Student: The target is a bacterial Rieske domain-containing protein, with this sequence: MQGWIDVGPADLIEGELRGLEVGERLVLLARYQGRITAMDDSCNHAGCLLSGGWMHEKKGAVVCPCHEYAFELGTGRNVTYPRLCDDQAAFEVRIERGRVMIHIPPE

The starting nanobody is: QLQLVESGGGLVQAGGSLRLSCTASGSMGNSGWFRQGPGKEREFVAVILSDDGRTYYVDSVKGRFTISRDNAKNTLYLQMNSLKSEDTAVYYCAAPDDDELRWIYWGKGTRVTVSS

The predicted pose of the binder on its target:
């Protein structure tokens, strides 16, 4: 399907943060409550990689290691107060034949 | 209100080991270690989650450092093995506020010096 990209095996363990290069984009995959989610890995605040941070389980969010901005898994919504940077771009995920497929719309 | 006191720092030769401790005046939520090297900004080192004990580390220490905690003693630990000169820093224990996002409680720090 147009815009869908195979980004590797669906072998993330629960709580794992995995950074990947997908073309020219840096993408974060995360497994949270059994589901694999995807978002832009470059934090909109200062560009630190979210894959180098940690997962806040109760809030269902990834926390940037540099300045503690937090983004909701699945949506990319910035859940940090005060809100000083934009939401992360989030990508749809499908699991097909044990592979992670993400949808990156054409720019 | 929560008070954090680090201990266990010192001078160690490269390749050596140290164990840091942080005793808290009460229970902590998620808790972690940060460090500040000479001329550098403070950086995240490790965090342990209060819910399930899951841990996360900065890439430069993975496989060498282990964070753990003893909830009965309100004590956080950092076992540091295979130390390198770039690990030289003041190490800080930290705990977040009620919403568990911002690190607002900090110890005074304990100095670790790794000599070559």
């Amino acid at each position: 399907m147009q815009g869908w990209i195979d980004v590797g095996p669906a072998d993330l363990i629960e709580g794992e943060l995995r950074g990947l290069e997908v073309g020219e984009r840096l993408v974060l995959l995360a497994r949270y409550q059994g589901r694999i989610t995807a978002m832009d890995d470059s934090c909109n605040h200062a560009g630190c990689l979210l894959s180098g941070g940690w997962m806040h389980e109760k809030k269902g969010a990834v926390v940037c290691p540099c300045h503690e901005y937090a983004f909701e898994l699945g949506t990319g919504r910035n859940v940090t107060y005060p809100r000083l940077c934009d939401d992360q771009a989030a990508f749809e995920v499908r699991i097909e034949r044990g592979r992670v497929m993400i949808h990156i719309p054409p720019e | 209100q929560l008070q954090l006191v680090e201990s266990g720092g010192g001078l160690v030769q490269a390749g050596g080991s140290l164990r840091l401790s942080c005793t808290a005046s009460g229970s902590m939520g998620n808790s972690g270690w940060f460090r500040q090297g000479p001329g550098k900004e403070r950086e995240f080192v490790a965090v342990i989650l209060s819910d399930d004990g899951r841990t996360y580390y900065v890439d430069s220490v993975k496989g060498r450092f282990t964070i753990s905690r003893d909830n009965a003693k309100n004590t956080l630990y950092l076992q540091m093995n295979s130390l390198k000169s770039e690990d030289t820093a003041v190490y800080y224990c930290a705990a977040p506020d009620d919403d568990e996002l911002r690190w607002i409680y900090w110890g005074k720090g304990t100095r670790v010096t790794v000599s070559s």

Nothing here is measured: the structures and all changes in binding are computed predictions.

Numbering each chain sequentially, the first candidate has the binder swap W103S. The tryptophan rests against the target's W54 and E68. What happens?

Tutor: Predicted affinity falls sharply, and no reliable bound arrangement emerges. Serine is probably too small and polar to cover that surface. The starting design remains the running best.

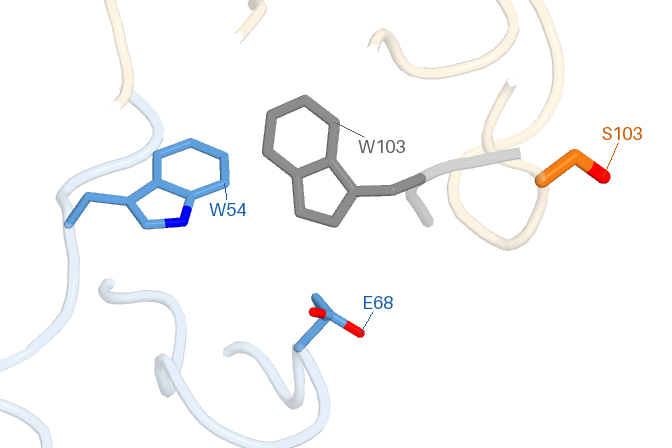
W103S beside target W54 and E68, with the old side chain gray, the new one orange and target residues blue. Only one of the repeated predictions is pictured each time, with dashes for its possible hydrogen bonds; the text goes by what most predictions agree on, which may be fewer bonds.

Student: What about L101I? That leucine touches the target's H56, K59 and A70.

Tutor: It comes out far ahead in the prediction and becomes the running best. Isoleucine keeps those partners and adds target V63, so its branching may fit this patch more closely. Nearby adjustments could help too: binder D99 gains a backbone hydrogen bond to target H56 and contact with K58, while binder D52 no longer sits near the like-charged target E57.

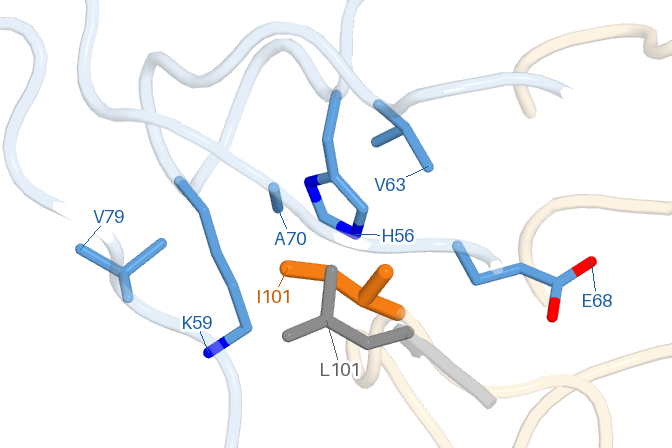
L101I among target H56, K59, V63 and A70.

Student: With I101 in place, how does Y56L fare? The tyrosine hydrogen-bonds to the target's G15 backbone and lies against its L17, W54 and M55.

Tutor: The swap is predicted to impair binding severely, leaving the binder's placement uncertain. Leucine is hydrophobic but has neither the hydroxyl nor the broad ring, which likely anchor this spot together.

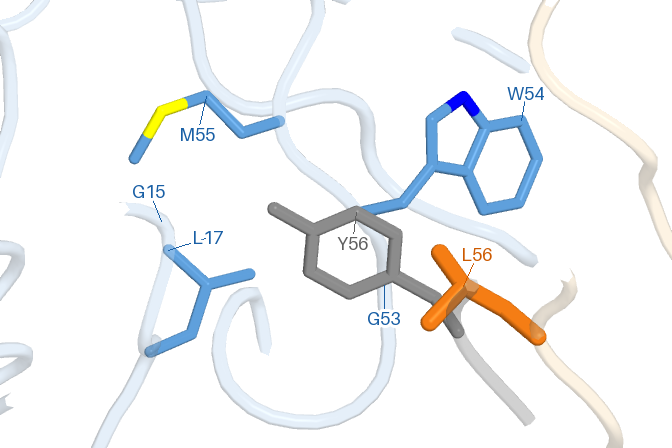
Y56L near target G15, L17, W54 and M55.

Student: Next is R102W, where the arginine only grazes the target's H67, T80 and Y81.

Tutor: This candidate comes out far behind in the prediction, without a trustworthy model of the complex. Such light contacts don't explain the drop, though a bulky, rigid ring may be hard to accommodate where a flexible chain fits.

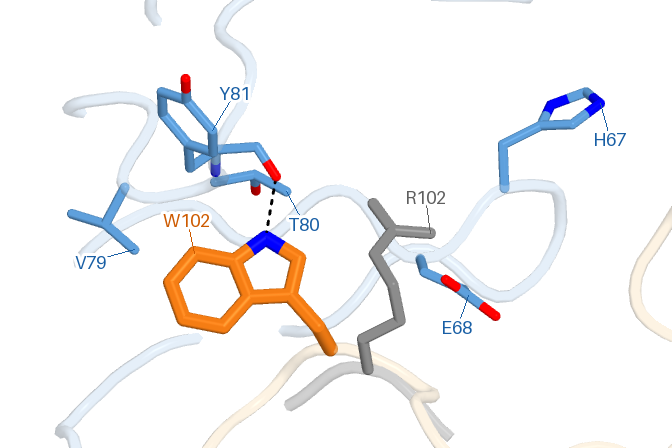
R102W near target H67, T80 and Y81.

Student: And I101A? The isoleucine nestles among the target's H56, K59, V63 and A70.

Tutor: It is expected to reduce affinity greatly, and the binder has no well-defined position. Alanine's single methyl group presumably leaves empty the space that leucine or isoleucine fills. I101 stays.

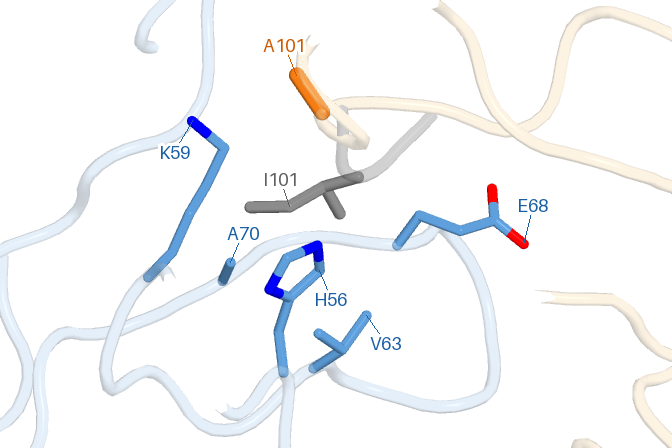
I101A among target H56, K59, V63 and A70.

Student: In the running best, E100 just brushes the target's H56 and K59. What does E100Q do?

Tutor: Predicted affinity falls steeply, with no dependable pose to inspect. Glutamine removes the charge while keeping nearly the same shape, and the glutamate's faint contacts don't account for so large an effect.

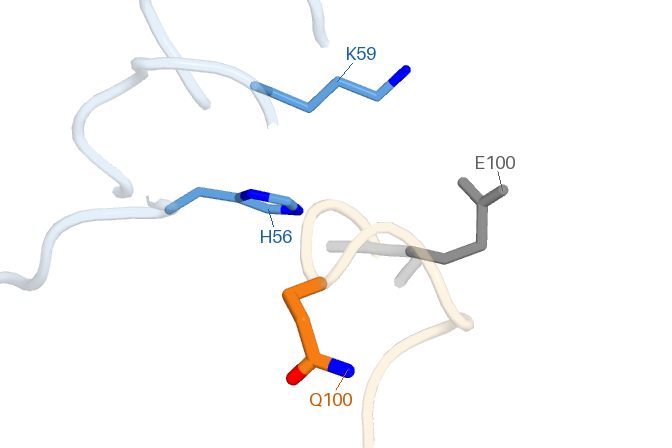
E100Q beside target H56 and K59.

Student: How about E100T, replacing that same lightly touching glutamate?

Tutor: That is predicted to diminish binding. Threonine makes no lasting target contact. Its binder neighbor D99 loses both packing and a salt bridge with target K58, and its backbone hydrogen bond moves from target H56 to K59. A side chain branched close to the backbone may be reshaping the loop.

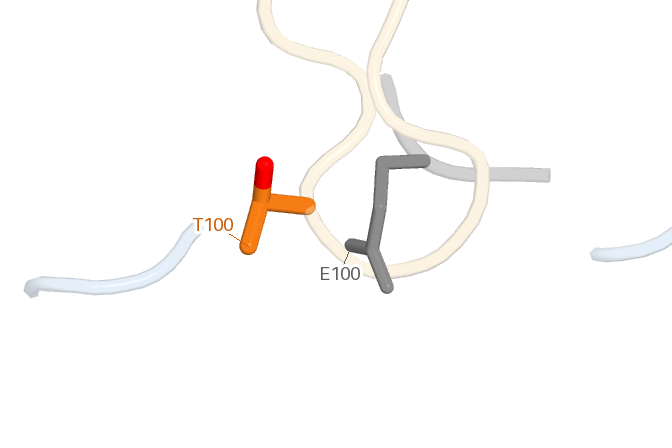
E100T, with no target residue close enough to be drawn.

Student: Y56Q returns to the tyrosine that bonds to target G15 and covers L17, W54 and M55. What is the result?

Tutor: A large loss of affinity is expected, and no convincing complex appears. Glutamine can form hydrogen bonds but offers no aromatic face. Taken with leucine, this suggests that the site needs tyrosine's combination of reach, flat surface and polar tip.

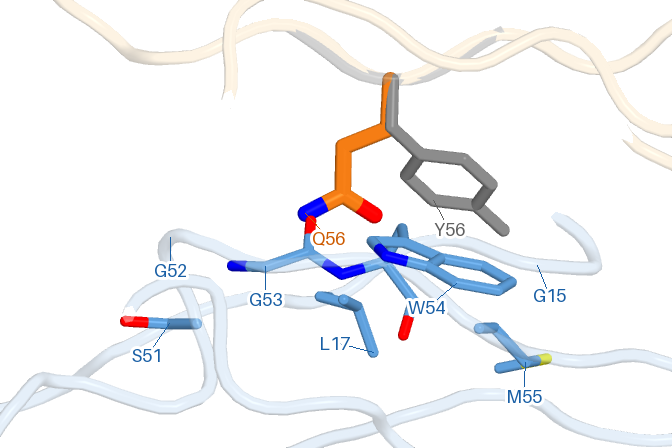
Y56Q near target G15, L17, W54 and M55.

Student: What of D99N? The aspartate has a backbone hydrogen bond to target H56, and both packs against and forms a salt bridge with target K58.

Tutor: It comes out behind in the prediction. Asparagine preserves the backbone bond but loses both interactions with K58, and binder D51 slips off target E57. Since the two side chains are similar in size, the negative charge is probably what matters.

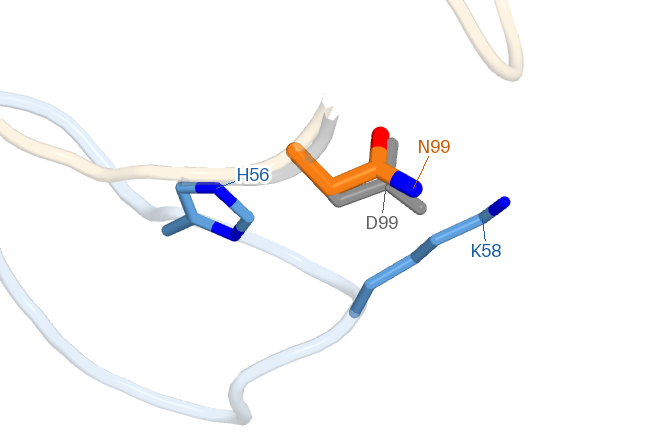
D99N beside target H56 and K58.

Student: The next swap is L49D, at a leucine that leans on the target's W54.

Tutor: Binding is predicted to be strongly impaired, and the binder cannot be placed with confidence. Putting a carboxylate against the tryptophan likely costs hydrophobic contact and strips water from a charge without giving it a partner.

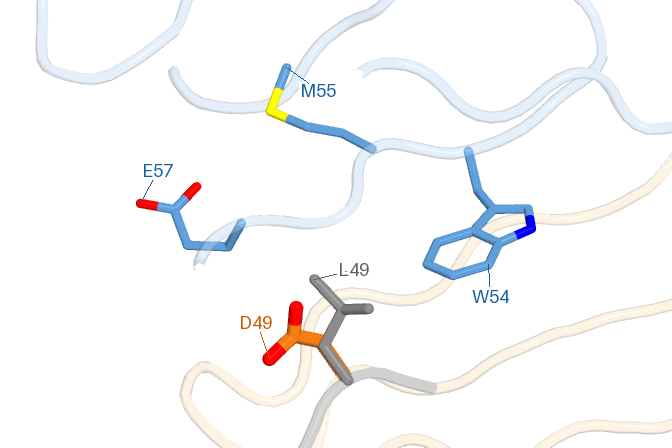
L49D near target W54, M55 and E57.

Student: And D51E, where the aspartate touches the target's E57?

Tutor: Predicted affinity is essentially unchanged, so D51 stays. The longer glutamate contacts target K58 instead, without a salt bridge. It seems to exchange one modest contact for another.

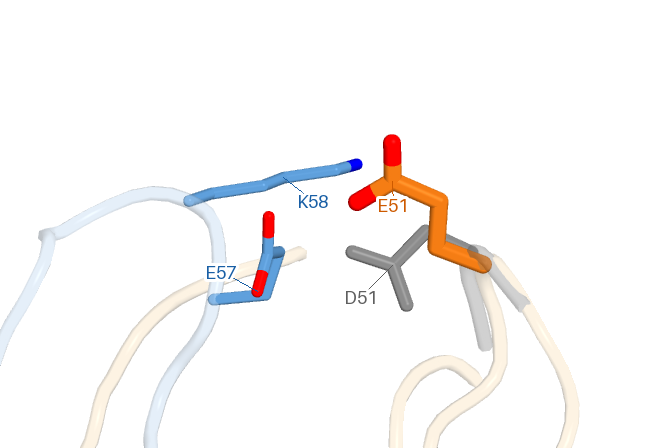
D51E beside target E57 and K58.

Student: How does W103M do? The tryptophan still lies against the target's W54 and E68.

Tutor: Predicted affinity rises, and M103 joins I101 in the running best. Methionine gives up W54 but keeps contact with E68 and adds a backbone hydrogen bond to it; binder D51 also leaves target E57. A flexible hydrophobic chain may let the backbone settle closer while still covering surface that serine cannot.

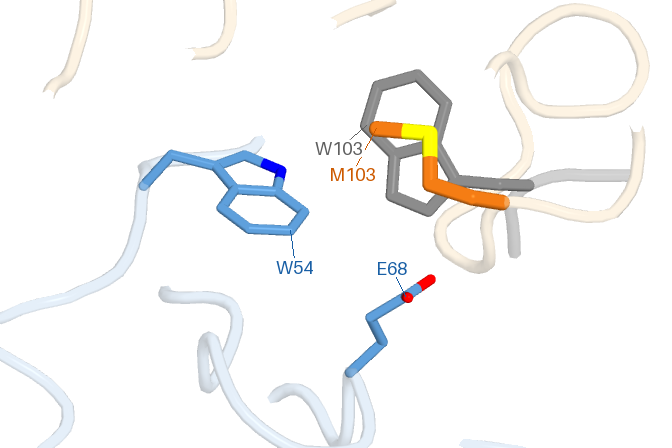
W103M beside target W54 and E68.

Student: Now R54S. This arginine contacts the target's E14 and G15 and forms a salt bridge with its E57.

Tutor: The swap is expected to reduce affinity. Serine has no steady partner on the target, probably because it lacks both the length and the positive charge to engage this acidic patch.

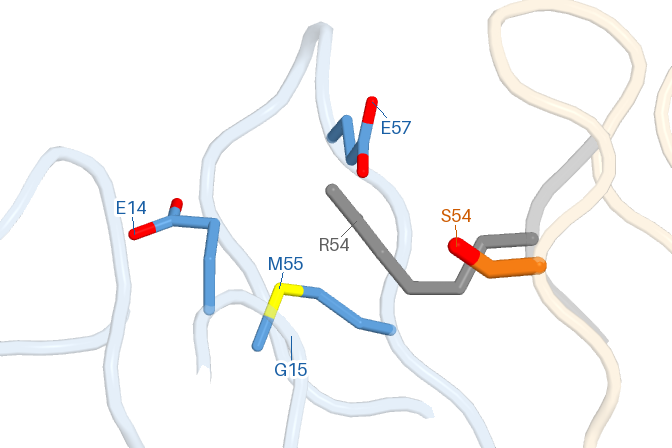
R54S near target E14, G15 and E57.

Student: What happens with E100G? The glutamate again only skims target H56 and K59.

Tutor: The prediction is about level, and E100 is retained. Glycine makes a backbone hydrogen bond to target H56. The glutamate side chain appears dispensable, so lost charge alone cannot explain the glutamine and threonine results.

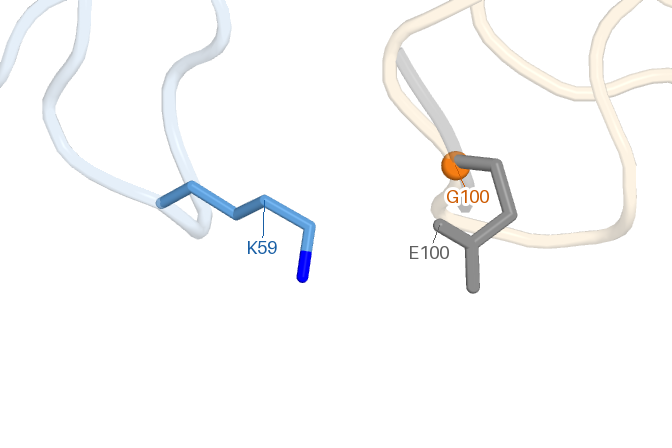
E100G beside target K59.

Student: And D52N? In the running best, this aspartate lies close to the target's E57, which is also negative.

Tutor: It is predicted to improve binding and is carried forward with I101 and M103. Asparagine hydrogen-bonds to E57, plausibly turning a repulsion into an attraction with little change in size. Binder L49 also gains contact with target E57, and binder R54 adds a hydrogen bond to the target's E14 backbone.

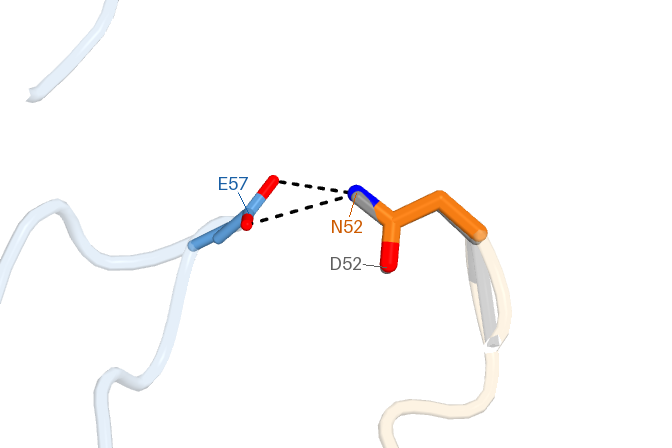
D52N beside target E57.

Student: On that design, what does E100A do to the glutamate's glancing contact with target H56 and K59?

Tutor: Expected affinity holds steady, and the running best is unchanged. Alanine grazes the same residues. As with glycine, a small residue seems sufficient here.

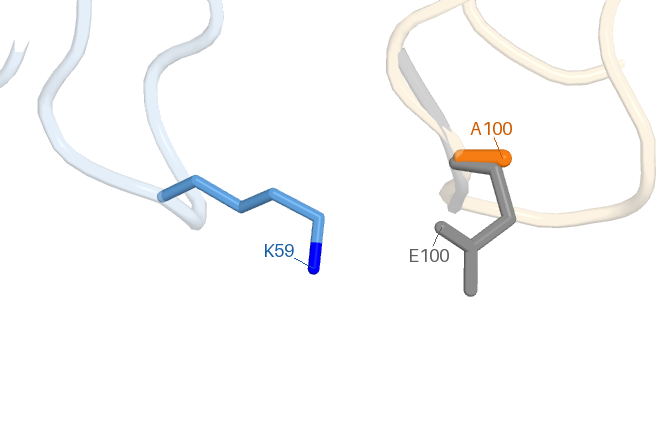
E100A beside target K59.

Student: What about R102K? The arginine now lightly touches the target's H67, E68, T80 and Y81.

Tutor: It roughly ties in the prediction, so R102 stays. Lysine just reaches target H67 and E68. Another flexible, positive chain apparently fits where tryptophan does not, though these swaps don't separate charge from shape.

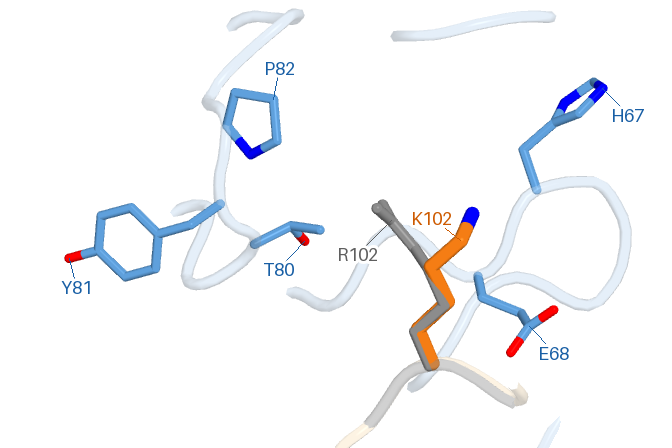
R102K near target H67, E68, T80 and Y81.

Student: How does L49Y fare, with the leucine now resting on the target's E57?

Tutor: It is predicted to diminish binding greatly. Tyrosine keeps that contact and adds a hydrogen bond to the target's K58 backbone, but binder Y56 loses its packing against target G15. The larger ring may disturb its neighbors, although the contacts only partly explain such a drop.

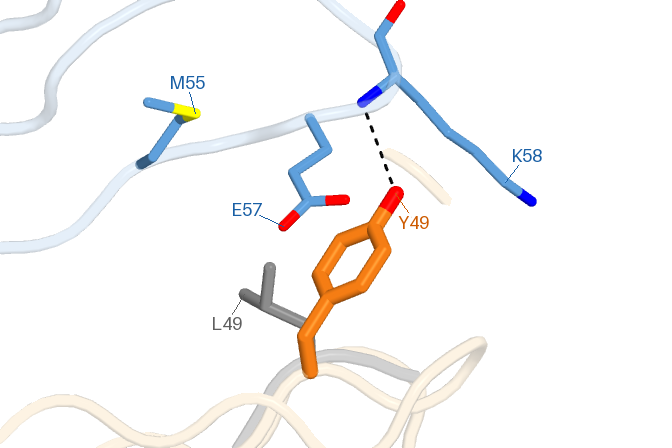
L49Y near target M55, E57 and K58.

Student: Which design is best overall?

Tutor: The one combining D52N, L101I and W103M, which comes out far ahead of the start in predicted affinity and has a confidently modelled interface: QLQLVESGGGLVQAGGSLRLSCTASGSMGNSGWFRQGPGKEREFVAVILSDNGRTYYVDSVKGRFTISRDNAKNTLYLQMNSLKSEDTAVYYCAAPDDDEIRMIYWGKGTRVTVSS

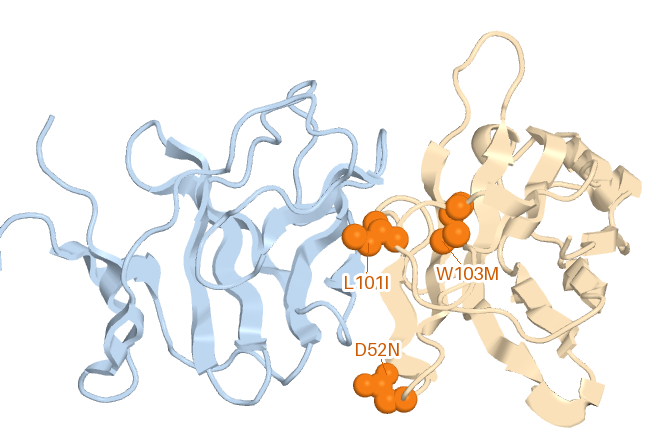
The final complex, with the target pale blue, the binder pale orange and the side chains that differ from the start as orange spheres.

Student: So what does this target want from a binder?

Tutor: The predictions favor closely fitted hydrophobic contact along the target's strands. That means isoleucine at binder position 101 against target H56, V63 and A70, and methionine at 103 against target E68. Tyrosine is preferred at 56, where it covers target L17, W54 and M55 and bonds to the G15 backbone. Leucine suits 49 better than aspartate or tyrosine. Binder F34, F44 and V47 also surround target W54, though no swap tests them.

At the target's loops, the predictions favor complementary polar groups: aspartate at binder 99 for target K58, and arginine at 54 with neutral asparagine at 52 for target E57.

There is some freedom elsewhere on the binder, with glutamate tolerated at 51, glycine or alanine at 100, and lysine at 102. Light contact is no guarantee of freedom, however, since glutamine or threonine at 100 and tryptophan at 102 all lower predicted affinity. The predictions also argue against very short side chains at 54, 101 and 103, removing the ring at 56, and neutralizing the charge at 99.